# Fitting a nanobody to a Clostridium TipAS domain

A tryptophan sits on a loop of the TipAS antibiotic-recognition domain-containing protein from Clostridium, offering a broad aromatic face to a binder. The rest of the site is largely helical, with more aromatic side chains, several leucines and a scattering of charges.

The target sequence: MCPLLYTNTNNKEKWGDINQETSEIFKGFAELRNSDPGSEEVQELVRRWQKYITDNFYTCTNEILSGLGLMYVEDERFKENLDKNGEGTAKLMAEAIKIYCSK

The starting nanobody: QVQLVESGGGLVQPGGSLRLSCAASGFNVVDIMMGWYRQAPGKQRELVARFSPIFGTEYADSVKGRFTISGDNAKNTVYLQMNSLKPEDTAVYYCNAIALRLGRRPYTADYWGQGTQVTVSS

Predicted starting complex, target first:
Amino acid sequence: MCPLLYTNTNNKEKWGDINQETSEIFKGFAELRNSDPGSEEVQELVRRWQKYITDNFYTCTNEILSGLGLMYVEDERFKENLDKNGEGTAKLMAEAIKIYCSK
Amino acid sequence: QVQLVESGGGLVQPGGSLRLSCAASGFNVVDIMMGWYRQAPGKQRELVARFSPIFGTEYADSVKGRFTISGDNAKNTVYLQMNSLKPEDTAVYYCNAIALRLGRRPYTADYWGQGTQVTVSS
Repeated sequence: MCPLLYTNTNNKEKWGDINQETSEIFKGFAELRNSDPGSEEVQELVRRWQKYITDNFYTCTNEILSGLGLMYVEDERFKENLDKNGEGTAKLMAEAIKIYCSK
Repeated sequence: QVQLVESGGGLVQPGGSLRLSCAASGFNVVDIMMGWYRQAPGKQRELVARFSPIFGTEYADSVKGRFTISGDNAKNTVYLQMNSLKPEDTAVYYCNAIALRLGRRPYTADYWGQGTQVTVSS
């Protein structure tokens, strides 16, 4: 069961600003937005994203991650934010996540 | 069922402080964003502060440096610390959560509290 507020058990304050790791991940997806979603480079970005969420928010299972990928393109609030890094960023993330979670 | 209950509103003088709380409860949902919105009479509801993995911590320009969103791991509660309050901060403040519902077809659902009144008298 996941609570409404995920907490980091290591006592780190997690309500601060978005960190450098997420910026690097989103920038990475944006730079590769015309690349093969299944490529090693893109799939590594998905792994880093899953790990970031798991380490700092909640255990991000492949089931949860798959749902997030759909949301990133279906919910405009999330799509617009991601696409500030470059148009097509959210689309690549969604496609790459689908491949990542289908193994 | 997810429920959000706000508290901590009230009447305060300009320059004062209030701390709003939002207690959350629910079943088998993944909380993907938590936030505070406000609505003054005759105005549209506007974002005050929100937090998620995608957005990080975001504040409306009008409250930056004065308001802080935070959470308490043990109480499943999110807070809004409001300092240096101004008459223009007068509004009903609402807690919001966006939850990812899992299952055969995942979807998102928005949840809102009933609101708590904050009044800053000049």

All structures and outcomes here come from computation, and none has been measured in an experiment. Residues are numbered sequentially along each chain, without an antibody numbering scheme.

At the start, that tryptophan, the target's Trp15, meets the nanobody's CDR2 loop and framework. CDR2 also reaches an aromatic cluster around target Trp49 and Phe78, while CDR3 lies along the stretch from Glu63 to Phe78. Each design is made from, and compared with, the best one so far, called the template.

## Ile54Ala

What happens when Ile54 in CDR2 shrinks to alanine? The modelled interaction gets stronger, and this design becomes the template. Isoleucine rests against the target's Phe26, Trp49, Tyr72, Phe78 and Leu82, whereas alanine keeps only Trp49. The binder's Phe55 now reaches target Phe26, and its Glu58 hydrogen-bonds to Asn81, so the smaller residue may let its neighbours settle.

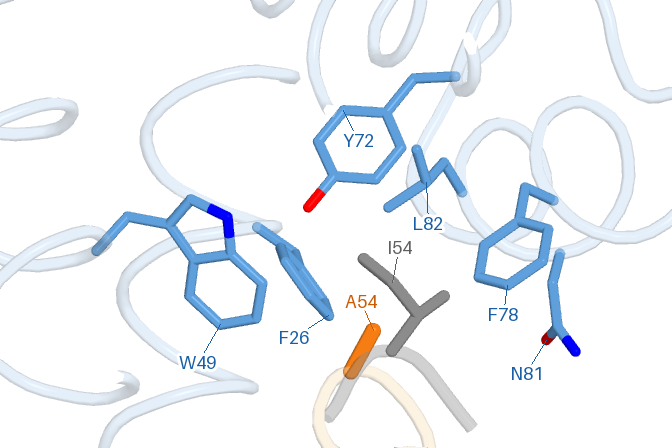
Ile54Ala, with the old side chain in gray, the new one in orange and target residues, including Phe26, Trp49 and Phe78, in blue. Only one of the repeated predictions is pictured each time, with dashes for its possible hydrogen bonds; the text goes by what most predictions agree on, which may be fewer bonds.

## Leu102Lys

Does a lysine in place of CDR3's Leu102 make a difference? The prediction hardly moves, and the template stays. Leucine touches the target's Glu63 and Ile64. Lysine forms a salt bridge with Glu63 but leaves Ile64, in what looks like an even trade.

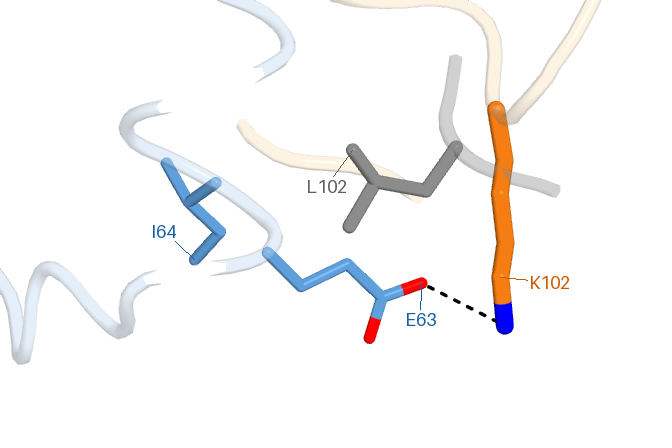
Leu102Lys beside the target's Glu63 and Ile64.

## Leu100Ala

How does trimming Leu100 in CDR3 to alanine play out? It is predicted to be harmful, so leucine stays. The longer side chain lies against the target's Gly67 and Leu68, while alanine has no lasting contact. A glycine leaves a shallow hollow on a helix, which leucine probably fills.

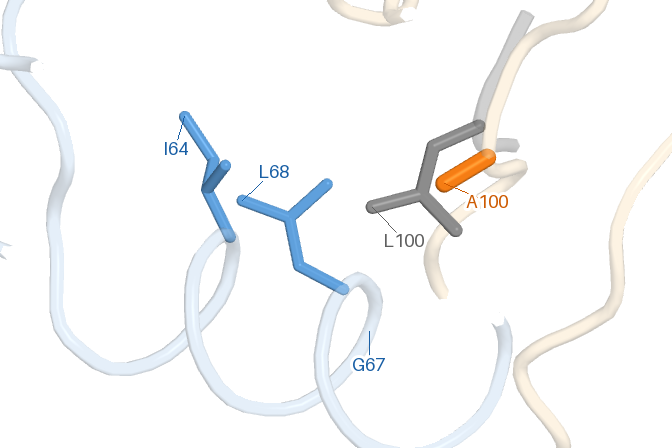
Leu100Ala with target residues Ile64, Gly67 and Leu68.

## Thr57Ile

What if Thr57 in CDR2 becomes isoleucine? The calculation favors the mutation, and it joins the template. Threonine touches the target's Trp15 and Gly16, with a backbone hydrogen bond to Gly16 and another hydrogen bond to Asp17. Isoleucine keeps just Trp15, and the nanobody shifts, moving its Ala54 from target Trp49 to Phe78. A fully nonpolar partner for Trp15 may be worth more than those hydrogen bonds.

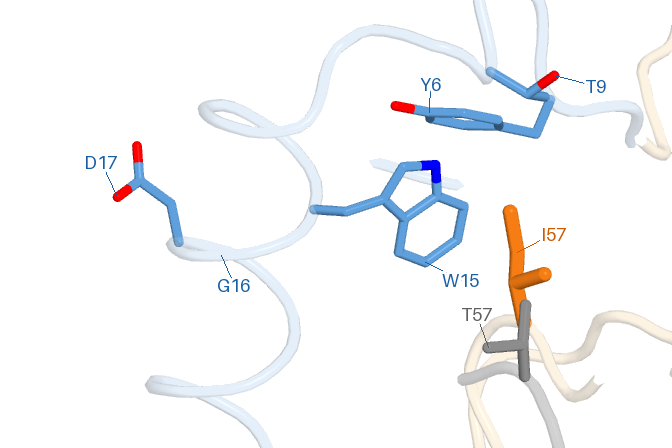
Thr57Ile next to the target's Trp15, Gly16 and Asp17.

## Phe55Gly

What comes of replacing Phe55 in CDR2 with glycine? The modelled interaction gets much weaker, and the design is set aside. The ring lies against the target's Phe78 and Asn81, but glycine only grazes Asn81. As the pose changes, binder Ala54 also trades target Phe78 for Trp49. With alanine and glycine side by side, the loop probably offers too little to the aromatic cluster.

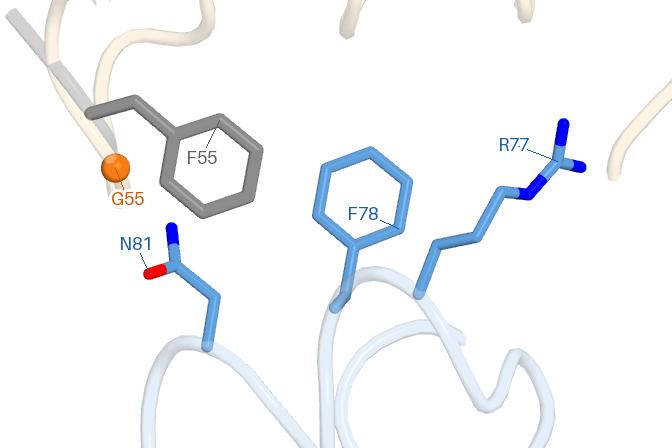
Phe55Gly near target Arg77, Phe78 and Asn81.

## Ile57Ser and Glu58Ala

How do Ile57Ser and Glu58Ala fare together in CDR2? The pair is disfavored by the calculation, and neither is kept. Serine restores the backbone hydrogen bond to target Gly16 but gives up Trp15, and the binder shifts. Position 58 has no stable contact before or after. Lost packing against the tryptophan is a plausible cause, though the mutations cannot be judged separately.

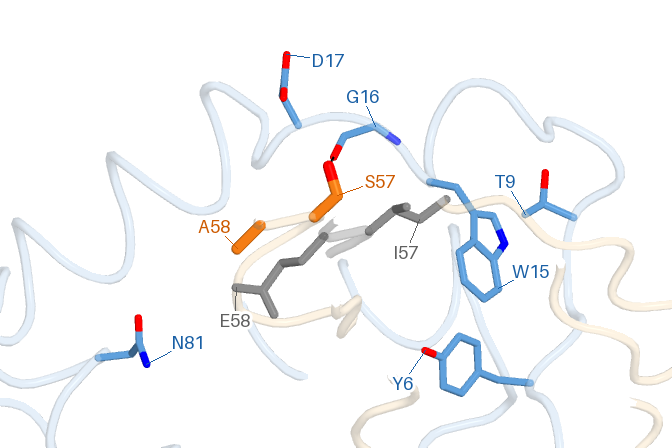
Ile57Ser and Glu58Ala with the target's Trp15, Gly16, Asp17 and Asn81.

## Ala54Val, Phe55Gly and Ile98Val

What about Ala54Val and Phe55Gly in CDR2, combined with Ile98Val in CDR3? Together they strengthen the modelled interaction and give a new template. In a shifted pose, Val54 reaches the target's Phe26, Trp49, Tyr72, Phe78 and Leu82, where alanine meets only Phe78. Gly55 gives up the ring's packing and just brushes target Ile18 and Asn81, while Val98 sits more firmly against Arg77 and Phe78 than isoleucine does.

The glycine that is so costly alone is thus acceptable in this company. Perhaps the loop fits best with a substantial side chain at either 54 or 55, although no single mutation can take the credit.

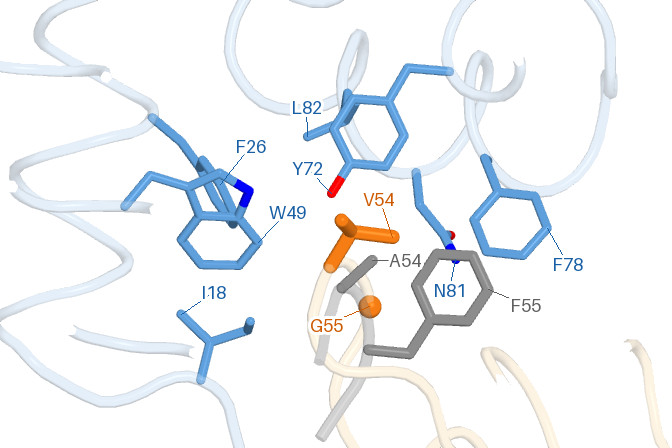
Ala54Val and Phe55Gly among target residues Phe26, Trp49, Tyr72, Phe78 and Leu82.

## Gly103Leu

Does it matter if Gly103 in CDR3 becomes leucine? The mutation is predicted to be harmless but no help, and it is left out. Neither residue holds a contact with the target, so the added bulk appears to go unused.

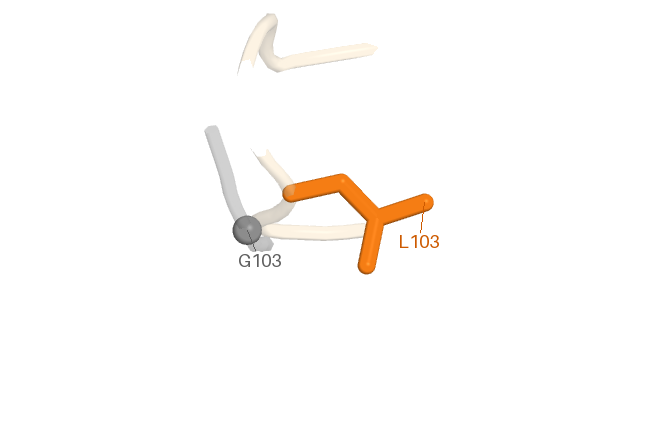
Gly103Leu, with no target residue near enough to be drawn.

## Pro53Ile and Thr108Asp

What follows from pairing Pro53Ile in CDR2 with Thr108Asp in CDR3? The combination is predicted to be helpful, and both enter the template. Like proline, the new isoleucine lies against the target's Trp49 and Phe57. Asp108 still touches target Met71, but replaces a hydrogen bond to Asp75 with a close approach of like charges, normally a penalty.

These local contacts do not explain the gain. It may arise elsewhere: the binder's Ile32, Leu100 and Tyr107 pick up target Met71, Ile64 and Leu70 respectively, even as its Val98 and Leu102 lose some packing.

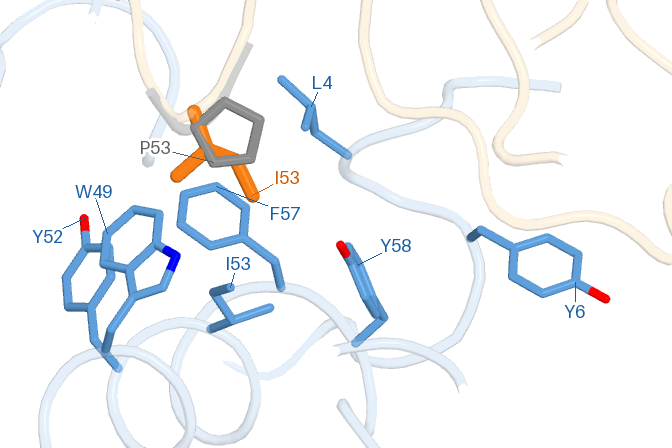
Pro53Ile beside the target's Trp49, Tyr52 and Phe57.

## Tyr107Ile

Can isoleucine stand in for Tyr107 in CDR3? The modelled interaction gets weaker, so tyrosine remains. Its ring spans the target's Leu70, Met71 and Glu74, while isoleucine finds no regular partner. The pose also moves, and binder Arg105 loses its salt bridge to target Glu74. A long, flat side chain seems to suit this helix surface.

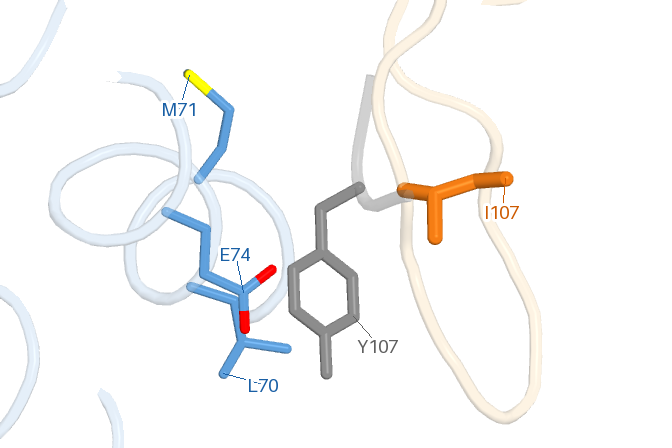
Tyr107Ile with target Leu70, Met71 and Glu74.

## Phe27Tyr and Tyr107His

How does the template respond to Phe27Tyr in CDR1 plus Tyr107His in CDR3? The calculation disfavors this design, and it is dropped. Tyr27 loses phenylalanine's faint contacts with the target's Met1, Cys2 and Tyr6. His107 merely skims target Met71, leaving Leu70 and Glu74. The smaller, more polar ring may be responsible, in line with the previous design, but position 27 could contribute.

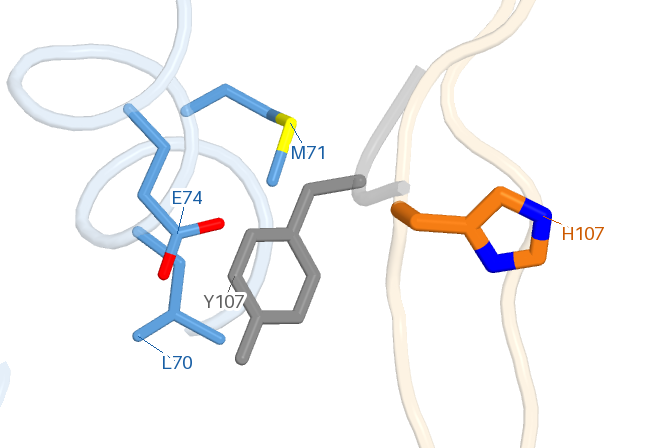
Tyr107His alongside the target's Leu70, Met71 and Glu74.

## Asp110Trp

What does tryptophan do in place of Asp110 in CDR3? It is predicted to be very harmful, and aspartate is retained. Asp110 forms a salt bridge with the target's Arg77, which tryptophan cannot do. The variant cannot be placed reliably on the target, so its contacts are unknown, and either lost charge or added bulk could be to blame.

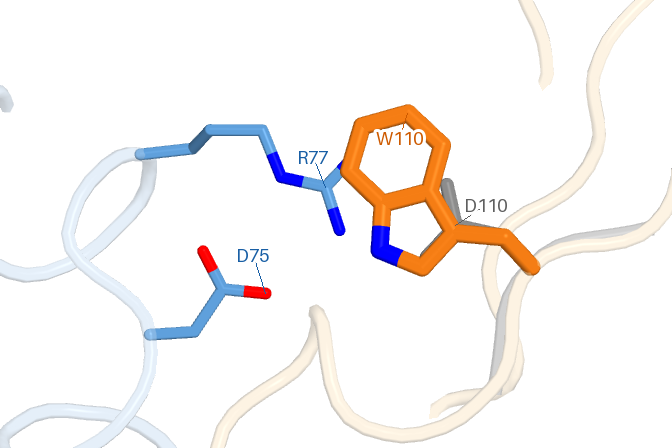
Asp110Trp laid onto the template's pose, near target Asp75 and Arg77.

## Phe27Met

Does changing Phe27 in CDR1 to methionine have an effect? Predicted binding stays about level, and the template is unchanged. Light contacts with the target's Met1, Cys2 and Tyr6 disappear and the pose shifts, suggesting that this ring adds little to the interface.

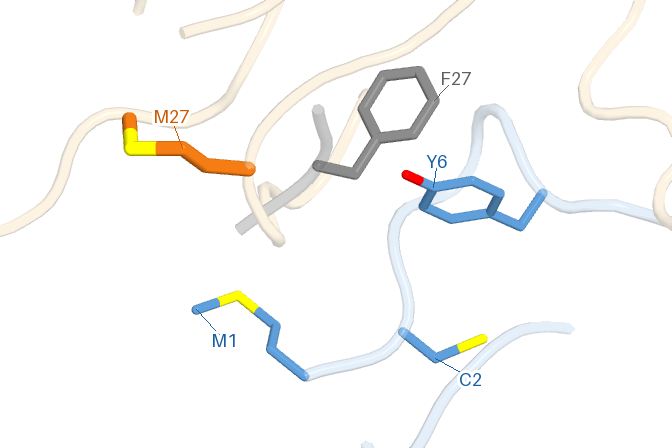
Phe27Met with the target's Met1, Cys2 and Tyr6.

## Asp31Thr

And if Asp31 in CDR1 becomes threonine? The calculation has no real preference, so aspartate stays. It grazes the target's Pro3 and Leu4, and threonine is just as loosely engaged with Cys2, Pro3 and Leu5. The charge here appears to matter little.

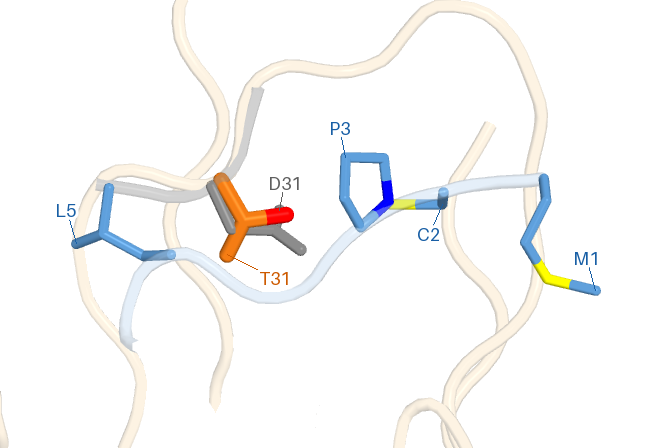
Asp31Thr near target Cys2, Pro3 and Leu5.

## Val98His

How does histidine compare with Val98 in CDR3? It weakens the modelled interaction and is not adopted. Valine only brushes the target's Arg77 and Phe78, whereas histidine hydrogen-bonds to the first and presses against the second. However, the binder moves, separating its Arg105 from target Glu74, its Glu58 from Lys84 and its Tyr107 from Leu70. The lost salt bridges and packing probably outweigh the local gain.

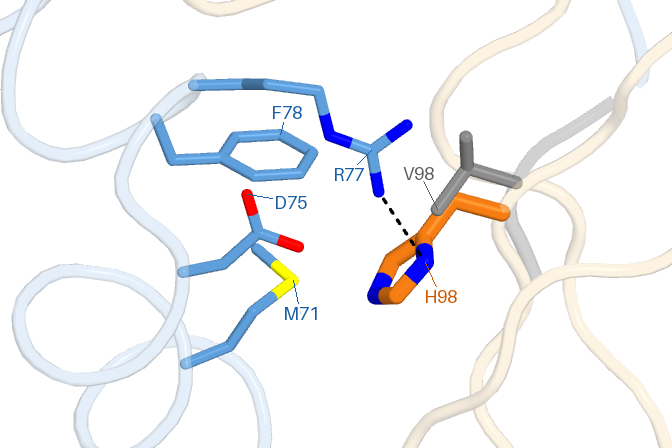
Val98His beside the target's Arg77 and Phe78.

## Val54Ile

What happens when Val54 in CDR2 returns to isoleucine? The modelled interaction is essentially unchanged, and valine stays. Both touch the target's Phe26, Trp49, Tyr72, Phe78 and Leu82. With glycine next door, isoleucine is tolerated, hinting that its earlier disadvantage depends on surroundings such as the binder's Phe55.

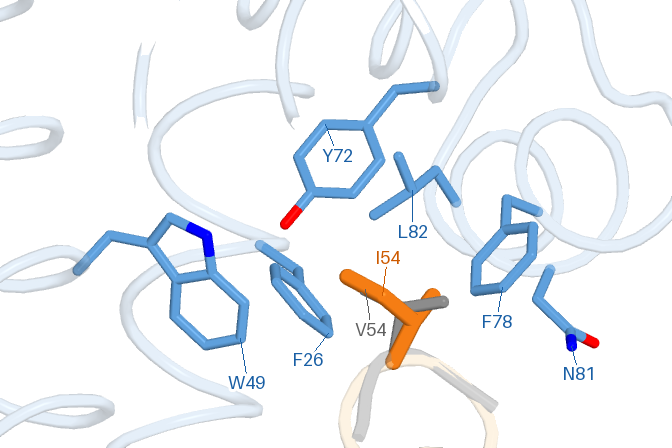
Val54Ile among target Phe26, Trp49, Tyr72, Phe78 and Leu82.

## Leu100Ser

What is the effect of serine in place of CDR3's Leu100? The mutation is disfavored by the calculation, and leucine is kept. Leucine covers the target's Ile64, Gly67 and Leu68, but serine, in an altered pose, makes only glancing contact with Gly67, Leu68 and Met71. Like alanine, it seems too short for this nonpolar patch.

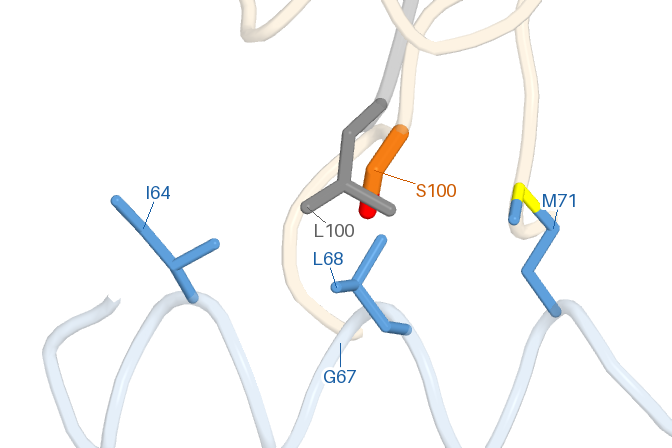
Leu100Ser with the target's Ile64, Gly67, Leu68 and Met71.

## What this target wants from a binder

The best design overall is the one that adds Pro53Ile and Thr108Asp. Relative to the start it also carries Ile54Val, Phe55Gly, Thr57Ile and Ile98Val. Its predicted interaction is far stronger, and its interface is modelled with confidence.

Its sequence: QVQLVESGGGLVQPGGSLRLSCAASGFNVVDIMMGWYRQAPGKQRELVARFSIVGGIEYADSVKGRFTISGDNAKNTVYLQMNSLKPEDTAVYYCNAVALRLGRRPYDADYWGQGTQVTVSS

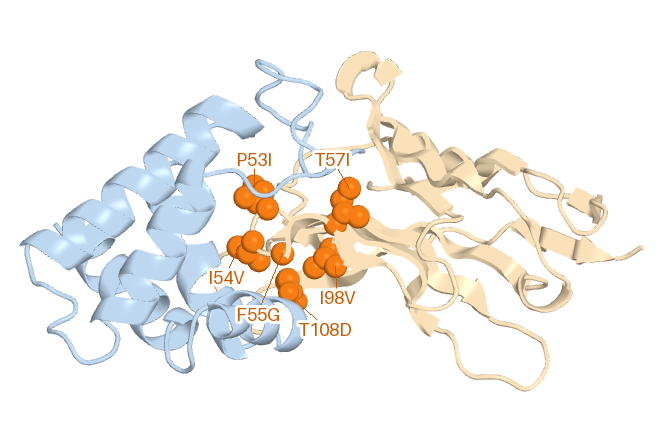
The final complex, with the target in pale blue, the binder in pale orange and side chains that differ from the start as orange spheres.

In CDR2, the predictions favor nonpolar side chains facing the target's aromatic rings. That means isoleucine at binder position 57 against Trp15, and valine or isoleucine at 54 in the cluster around Trp49 and Phe78, with glycine at 55. The binder's Ile53 and Asp108 are favored as a pair, with their separate roles unresolved.

In CDR3, the calculation prefers leucine at 100 over target Gly67, tyrosine at 107 across Leu70, Met71 and Glu74, and aspartate at 110 opposite Arg77. The single mutations tried at binder positions 27, 31, 102 and 103 make little predicted difference.

The predictions argue against tiny residues at both 54 and 55, short ones at 100, isoleucine at 107 and tryptophan at 110. They also disfavor histidine at 98, where a new hydrogen bond comes with the loss of salt bridges elsewhere.